User: A tryptophan stands out in this helical site on a tetratricopeptide repeat-containing protein from an unclassified Pseudoxanthomonas. The binder is a nanobody, and both chains are numbered sequentially, without antibody numbering.

Target: MSQPRFPSDSLHHWQALTRAANAVFAQGKLDDAITIYRQAVDAAEPLLASDSPPDPAIAAYTVSRLNLAEALDRAGDAERAANELVGIHLRLLKMALDPGLPQDWRDAALCHSQRSHLELQHFLRTHEHPGIARLLQASHPPVTTLN

Starting nanobody: QVQLVESGGGLVQAGGSLRLSCAASGRTSKIKNEGWFRQAPGKEREIVGAISLFTGEEYYADSVRGRVTISRDYAQNTVYLQMNSLKPEDTAVYYCAALDSAVFSRMLREENYAYWGQGTQVTVSS

Folding the sequences together gives this model.
Amino acid sequence: MSQPRFPSDSLHHWQALTRAANAVFAQGKLDDAITIYRQAVDAAEPLLASDSPPDPAIAAYTVSRLNLAEALDRAGDAERAANELVGIHLRLLKMALDPGLPQDWRDAALCHSQRSHLELQHFLRTHEHPGIARLLQASHPPVTTLN
Amino acid sequence: QVQLVESGGGLVQAGGSLRLSCAASGRTSKIKNEGWFRQAPGKEREIVGAISLFTGEEYYADSVRGRVTISRDYAQNTVYLQMNSLKPEDTAVYYCAALDSAVFSRMLREENYAYWGQGTQVTVSS
């Protein structure tokens, strides 16, 4: 049984926004980059509702919000950066637990949530954020790399 | 642990072309970005370009834009750097490097790369 591919317009739209945001970020234009990264996040959202393969869709969504968070943090807005990181993790956990989603989507969301967990840990290395610390204690699976 | 091995360096005339290879082995599933860097004699090491192994997005430094292309052979865990229209200023040791983060800004800075190859010499004669 084959799965439908991304609609080509949606994927191209997301790619074009991401490339544009990356270009202005590389030039040091943080405010422009934040604006376009937010548009890329918006463009990634409908990919999660498509009949596409789950891993590429979740990857696009996750990377878009990670890039936005990094740009916000570089611009000095650590609070909004934290909100983006938390939003990724909570969305993936919600998807992993959603009985209305196919199993491959739930499994992919759970798998990708390990990355979002690590990104929250990374944020805590340079920021104090009690809310993120509590989230990690309440939601994480065992960290096998420490054993 | 990830091992990276560059190959394909050598001597080439100005205006010529060269393709460098970076073969990755070990725990390669953790790699999210691969980058190419170069260091000319007496200069600081600089990014040449990078590719996201996660999304396929590419980045090229202004000094090489339009003259280089990065591509990937997923089956062989190998990344290529195709360099065209080579100039004497391109003479350098070229390094491939790997990063376990998908964040775009992190691939632009060499200090974020955890794994490095030994380097391959490219010499462009006039």

Model: That is the target's Trp14. Every structure here, and every gain, loss or tie, is a computational estimate rather than a measurement.

User: Does the nanobody mutant p.Lys32Tyr show enhanced predicted affinity?

Model: No, comparable. Lys32 in CDR1 sits near the target's like-charged Arg115, while tyrosine makes no lasting contact. Removing that possible repulsion brings no net gain, so the starting design remains the running best.

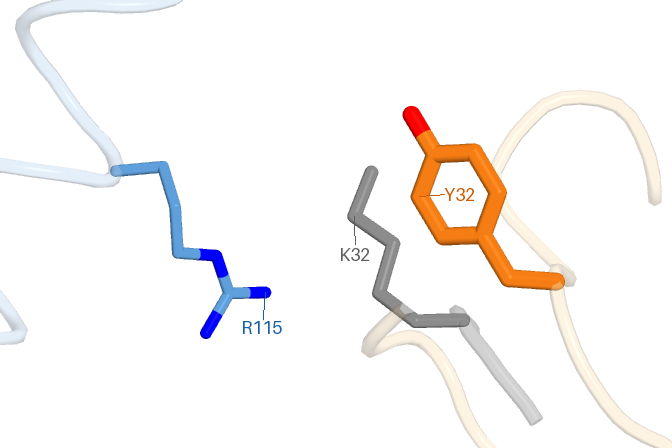
The replacement p.Lys32Tyr near target Arg115, with the old side chain gray, the new one orange and target residues blue. Throughout, dashed lines are the polar contacts of just the one model drawn; the text goes by what most predictions agree on, which may be fewer bonds.

User: True or false: p.Phe104Ala changes predicted binding very little.

Model: False; it deteriorates sharply. Phe104 in CDR3 rests against target Asn22, Phe25 and Ala26, and its backbone hydrogen-bonds to target Asn67. With alanine, no reliable complex emerges, suggesting that the ring anchors the loop.

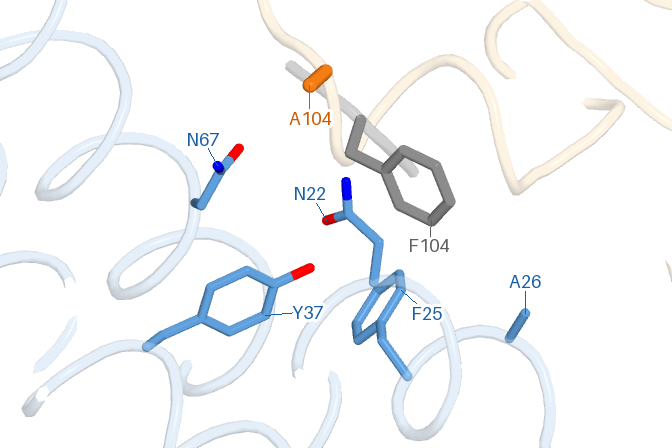
The replacement p.Phe104Ala beside target Asn22, Phe25 and Ala26.

User: After p.Glu57Gly, should the binder attach better?

Model: Yes, it is predicted to. Glu57 in CDR2 forms a salt bridge with target Arg19, which glycine only grazes. However, binder Thr55 gains contact with target Thr18, so losing the side chain may let the loop settle closer. This becomes the running best.

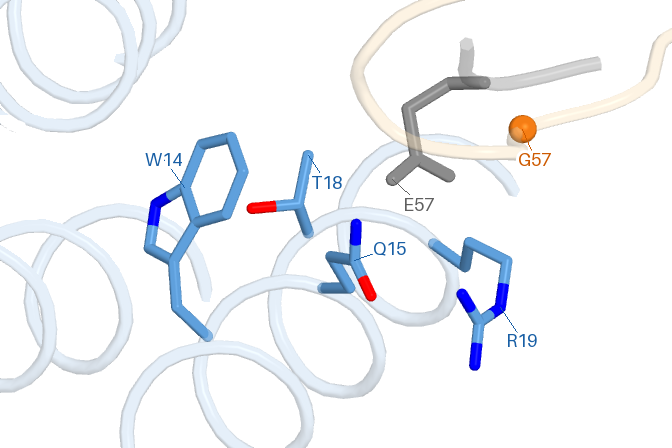
The replacement p.Glu57Gly near target Thr18 and Arg19.

User: Tighter or looser binding after p.Ala102Asp + p.Phe104Leu?

Model: Much looser, as modelled. Ala102 in CDR3 lies against target Val63, and Phe104 against target Phe25, but the mutant finds no dependable placement. A charge beside valine or the missing ring could be responsible.

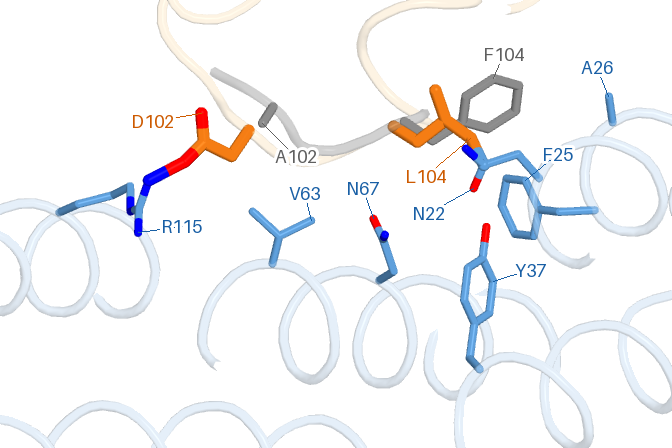
The replacements p.Ala102Asp + p.Phe104Leu near target Phe25, Val63 and Asn67.

User: Would you estimate that p.Phe54Leu + p.Thr55Ala strengthens, weakens or preserves binding?

Model: Strengthens, by this estimate, making it the running best. In CDR2, Leu54 keeps target Trp14 and Ala59 but loses Pro56 and Ala60, while Ala55 still meets target Trp14 and Thr18. Backbone hydrogen bonds to target Gln15 and Arg19 persist. Smaller side chains may fit more comfortably, though neither replacement earns the credit alone.

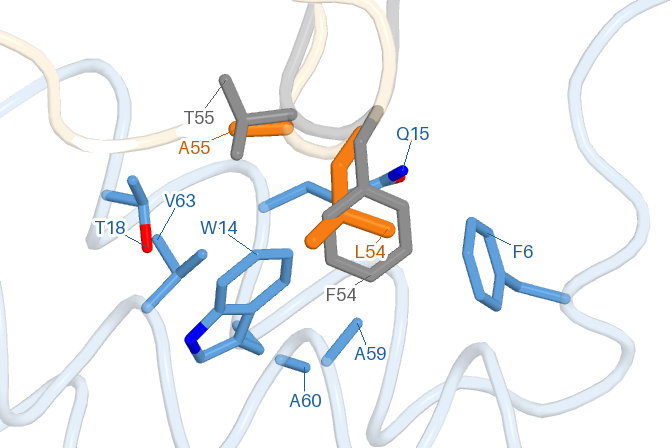
The replacements p.Phe54Leu + p.Thr55Ala near target Trp14, Thr18 and Ala59.

User: Is p.Arg27Leu + p.Ala55Val + p.Phe104Tyr worth synthesizing for tighter binding?

Model: No, it is predicted to bind worse. Binder position 27 stays out of contact, and Val55 and Tyr104 keep their predecessors' partners. Binder Tyr59 loses target Ala26, while Asp100 gains a salt bridge to target Arg115. Added bulk may hurt, but the contacts identify no culprit.

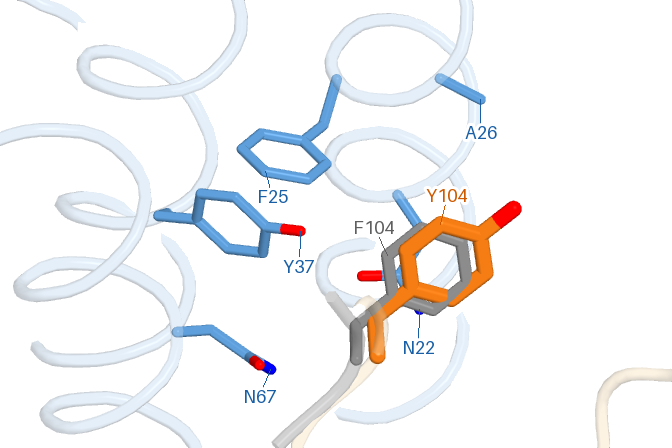
The replacement p.Phe104Tyr beside target Asn22, Phe25 and Ala26.

User: Does p.Gly56Gln + p.Asp100Trp + p.Arg106Thr show enhanced affinity over the running best?

Model: No, predicted affinity is greatly diminished. Beforehand, Gly56 skims target Arg19, Asp100 has a backbone hydrogen bond with target Arg115, and Arg106 pairs with target Glu119. The mutant has no trustworthy pose, perhaps because CDR3 loses both of those charges.

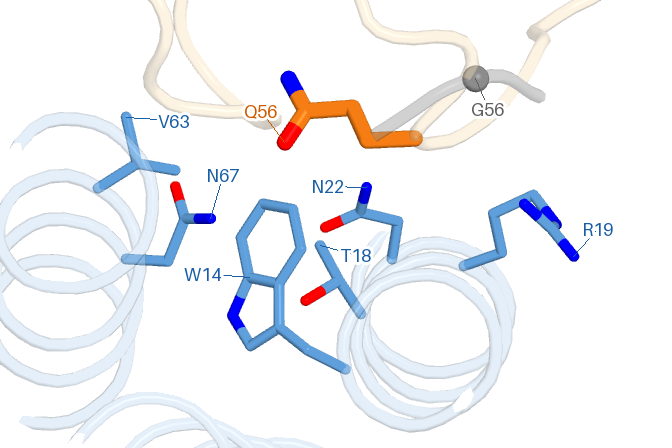
The replacement p.Gly56Gln, laid onto the earlier design's pose, near target Trp14, Thr18 and Arg19.

User: True or false: p.Arg27Lys + p.Tyr59Arg changes predicted binding very little.

Model: True. Lys27 brushes target Asn147, where arginine had no steady partner, and Arg59 loosens tyrosine's contact with target Ala26. Both positions seem peripheral, and the running best stays.

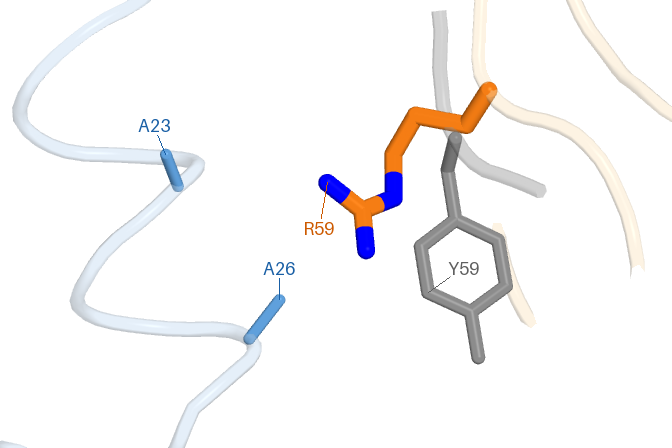
The replacement p.Tyr59Arg near target Ala23 and Ala26.

User: Does the binder attach better after p.Asn33Ser + p.Gly56Glu + p.Glu58Thr?

Model: Yes, better in the prediction, and all three are carried forward. Binder positions 33 and 58 have no stable contacts before or after. Glu56 lightly meets target Gln15 as well as Arg19, and the pose shifts. An acid near arginine is plausible chemistry, but such faint contacts don't explain the gain.

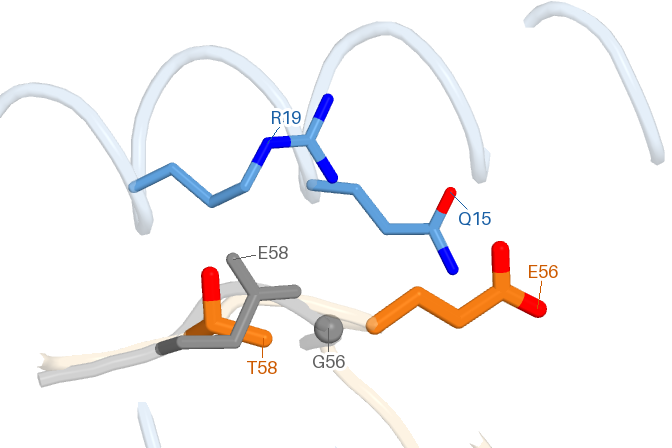
The replacements p.Gly56Glu + p.Glu58Thr near target Gln15 and Arg19.

User: Tighter or looser after p.Val103Gln + p.Arg106Asp?

Model: Far looser, by prediction. Gln103 keeps valine's contact with target Leu66, but puts a polar group by a greasy one. Reversing the charge at binder position 106 trades the salt bridge with target Glu119 for one with Arg115. The pose moves and binder Ala55 leaves target Trp14, so the new pairing may pull the nanobody out of register.

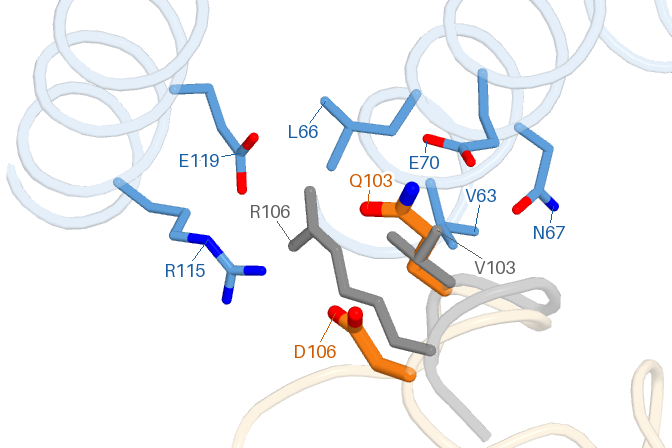
The replacements p.Val103Gln + p.Arg106Asp near target Leu66, Arg115 and Glu119.

User: Does p.Gly57Leu + p.Asp100Gly + p.Phe104Trp strengthen, weaken or preserve binding?

Model: Weakens it greatly, by this estimate. Leu57 presses against target Thr18 and Arg19, and Gly100 gives up the salt bridge to target Arg115. Trp104 adds a hydrogen bond to target Asn22's backbone but loses Ala26. Binder residues 54 and 55 both lose their backbone hydrogen bonds, suggesting that extra bulk displaces CDR2.

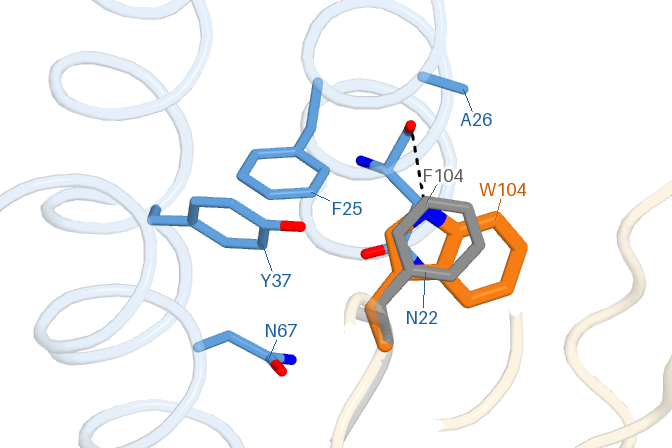
The replacement p.Phe104Trp beside target Asn22, Phe25 and Asn67.

User: Is p.Lys30Ser worth synthesizing for tighter binding?

Model: Probably not; predicted binding looks unchanged. Neither lysine nor serine at this CDR1 position engages the target consistently, and the running best stands.

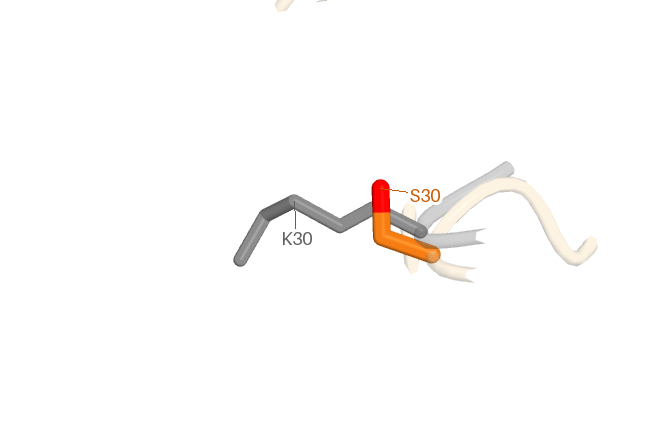
The replacement p.Lys30Ser, with no target residue close enough to draw.

User: Does p.Leu54Phe show enhanced predicted affinity?

Model: No, diminished. In the running best, Leu54 now nestles among target Trp14, Pro56, Ala59 and Ala60. Phenylalanine retains only Pro56 and the backbone hydrogen bond to target Gln15, and binder Ala55 also loses target Trp14. This lone reversal favors leucine in the current design, presumably because the rigid ring fits less well.

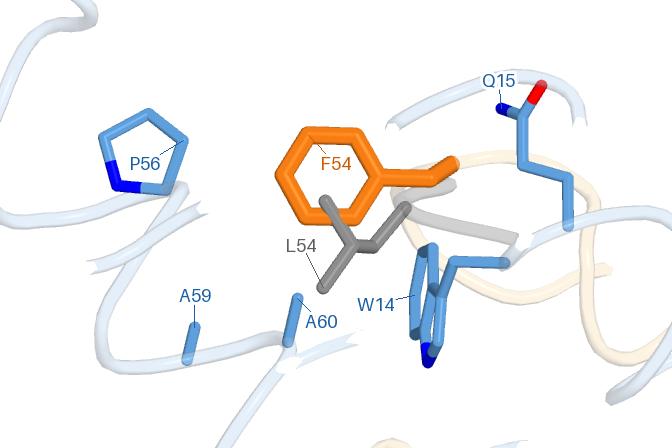
The replacement p.Leu54Phe among target Trp14, Pro56, Ala59 and Ala60.

User: True or false: p.Tyr59Phe changes predicted binding very little.

Model: True. Either ring in CDR2 lies against target Ala26, so the hydroxyl appears dispensable. The running best keeps tyrosine.

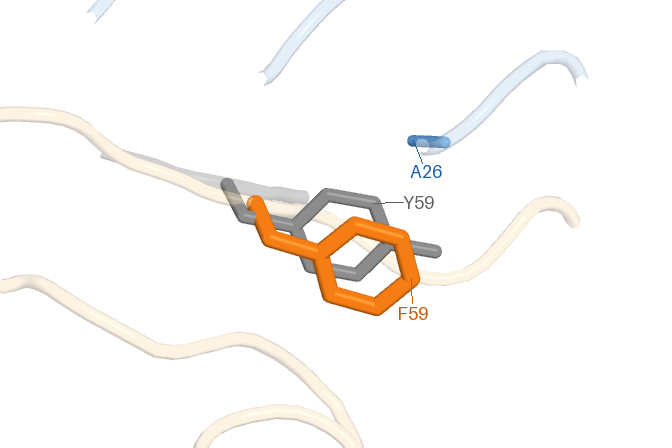
The replacement p.Tyr59Phe beside target Ala26.

User: After p.Leu99Ile + p.Ser105Ala, should the binder attach better?

Model: No, it is expected to attach less well. In CDR3, position 99 stays clear of the target, and Ala105 meets target Phe25 and Glu70 as serine does. Elsewhere, binder Leu54, Ala55 and Ala102 lose target Ala59, Trp14 and Val63, respectively. Loop shape may change, but the local contacts leave the cause unclear.

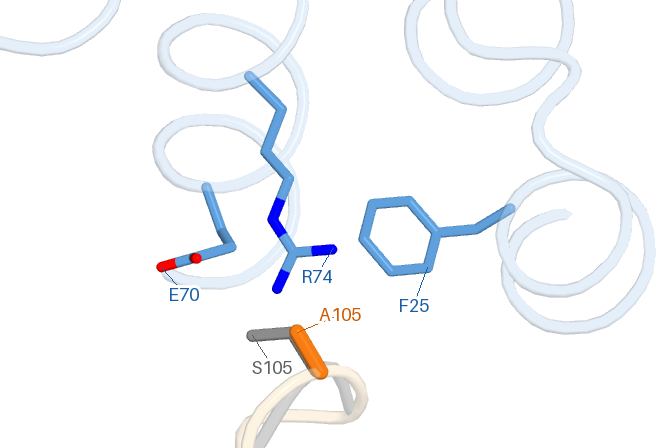
The replacement p.Ser105Ala near target Phe25, Glu70 and Arg74.

User: Tighter or looser after p.Leu54Val + p.Gly57Phe + p.Ala102Val?

Model: Looser, as computed. Val54 gives up leucine's contacts except for a glancing one with target Ala59, while Val102 still meets target Val63. Phe57 spreads across target Trp14, Gln15, Thr18 and Arg19, but binder Ala55 loses its backbone hydrogen bond to that arginine. The new contacts apparently fail to make up for the old.

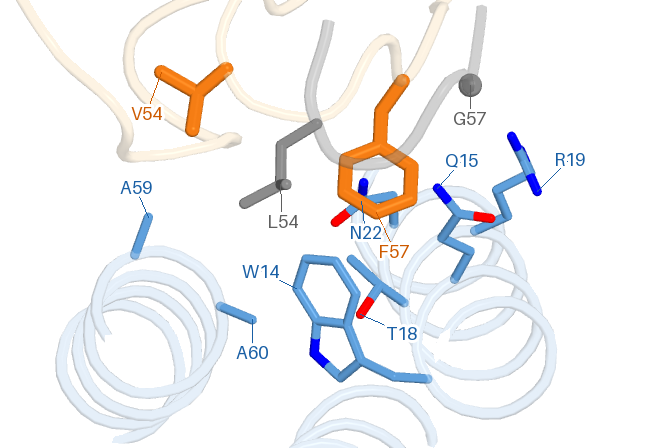
The replacements p.Leu54Val + p.Gly57Phe near target Trp14, Arg19 and Ala59.

User: Which design is best overall?

Model: The one carrying p.Asn33Ser + p.Phe54Leu + p.Thr55Ala + p.Gly56Glu + p.Glu57Gly + p.Glu58Thr. It is predicted to bind far better than the start, with a confidently modelled interface.

Final nanobody: QVQLVESGGGLVQAGGSLRLSCAASGRTSKIKSEGWFRQAPGKEREIVGAISLLAEGTYYADSVRGRVTISRDYAQNTVYLQMNSLKPEDTAVYYCAALDSAVFSRMLREENYAYWGQGTQVTVSS

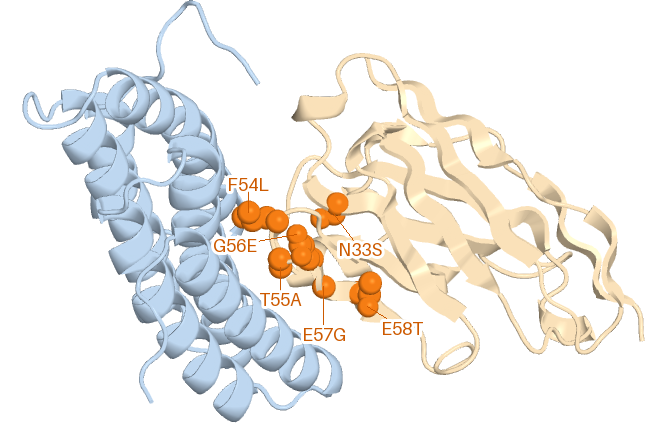
The final complex, with the target pale blue, the binder pale orange and side chains that differ from the start as orange spheres.

User: What does this target want from a binder?

Model: The predictions favor a compact CDR2. Leucine at binder position 54 fits among target Trp14, Pro56, Ala59 and Ala60, alanine at 55 meets target Trp14 and Thr18, and their backbones hydrogen-bond to target Gln15 and Arg19. Glycine at binder position 57 does better than glutamate.

In CDR3, they favor Phe104 against target Asn22, Phe25 and Ala26, with small, nonpolar Ala102 and Val103 against target Val63 and Leu66. Binder Ser105 sits by target Phe25 and Glu70, while Asp100 and Arg106 complement target Arg115 and Glu119.

The predictions argue against phenylalanine or valine at binder position 54, bulk at 57, replacing Phe104, or giving up those two CDR3 charges. Most of these were tried only in combination, so the firmest evidence is for Leu54, Gly57 and Phe104.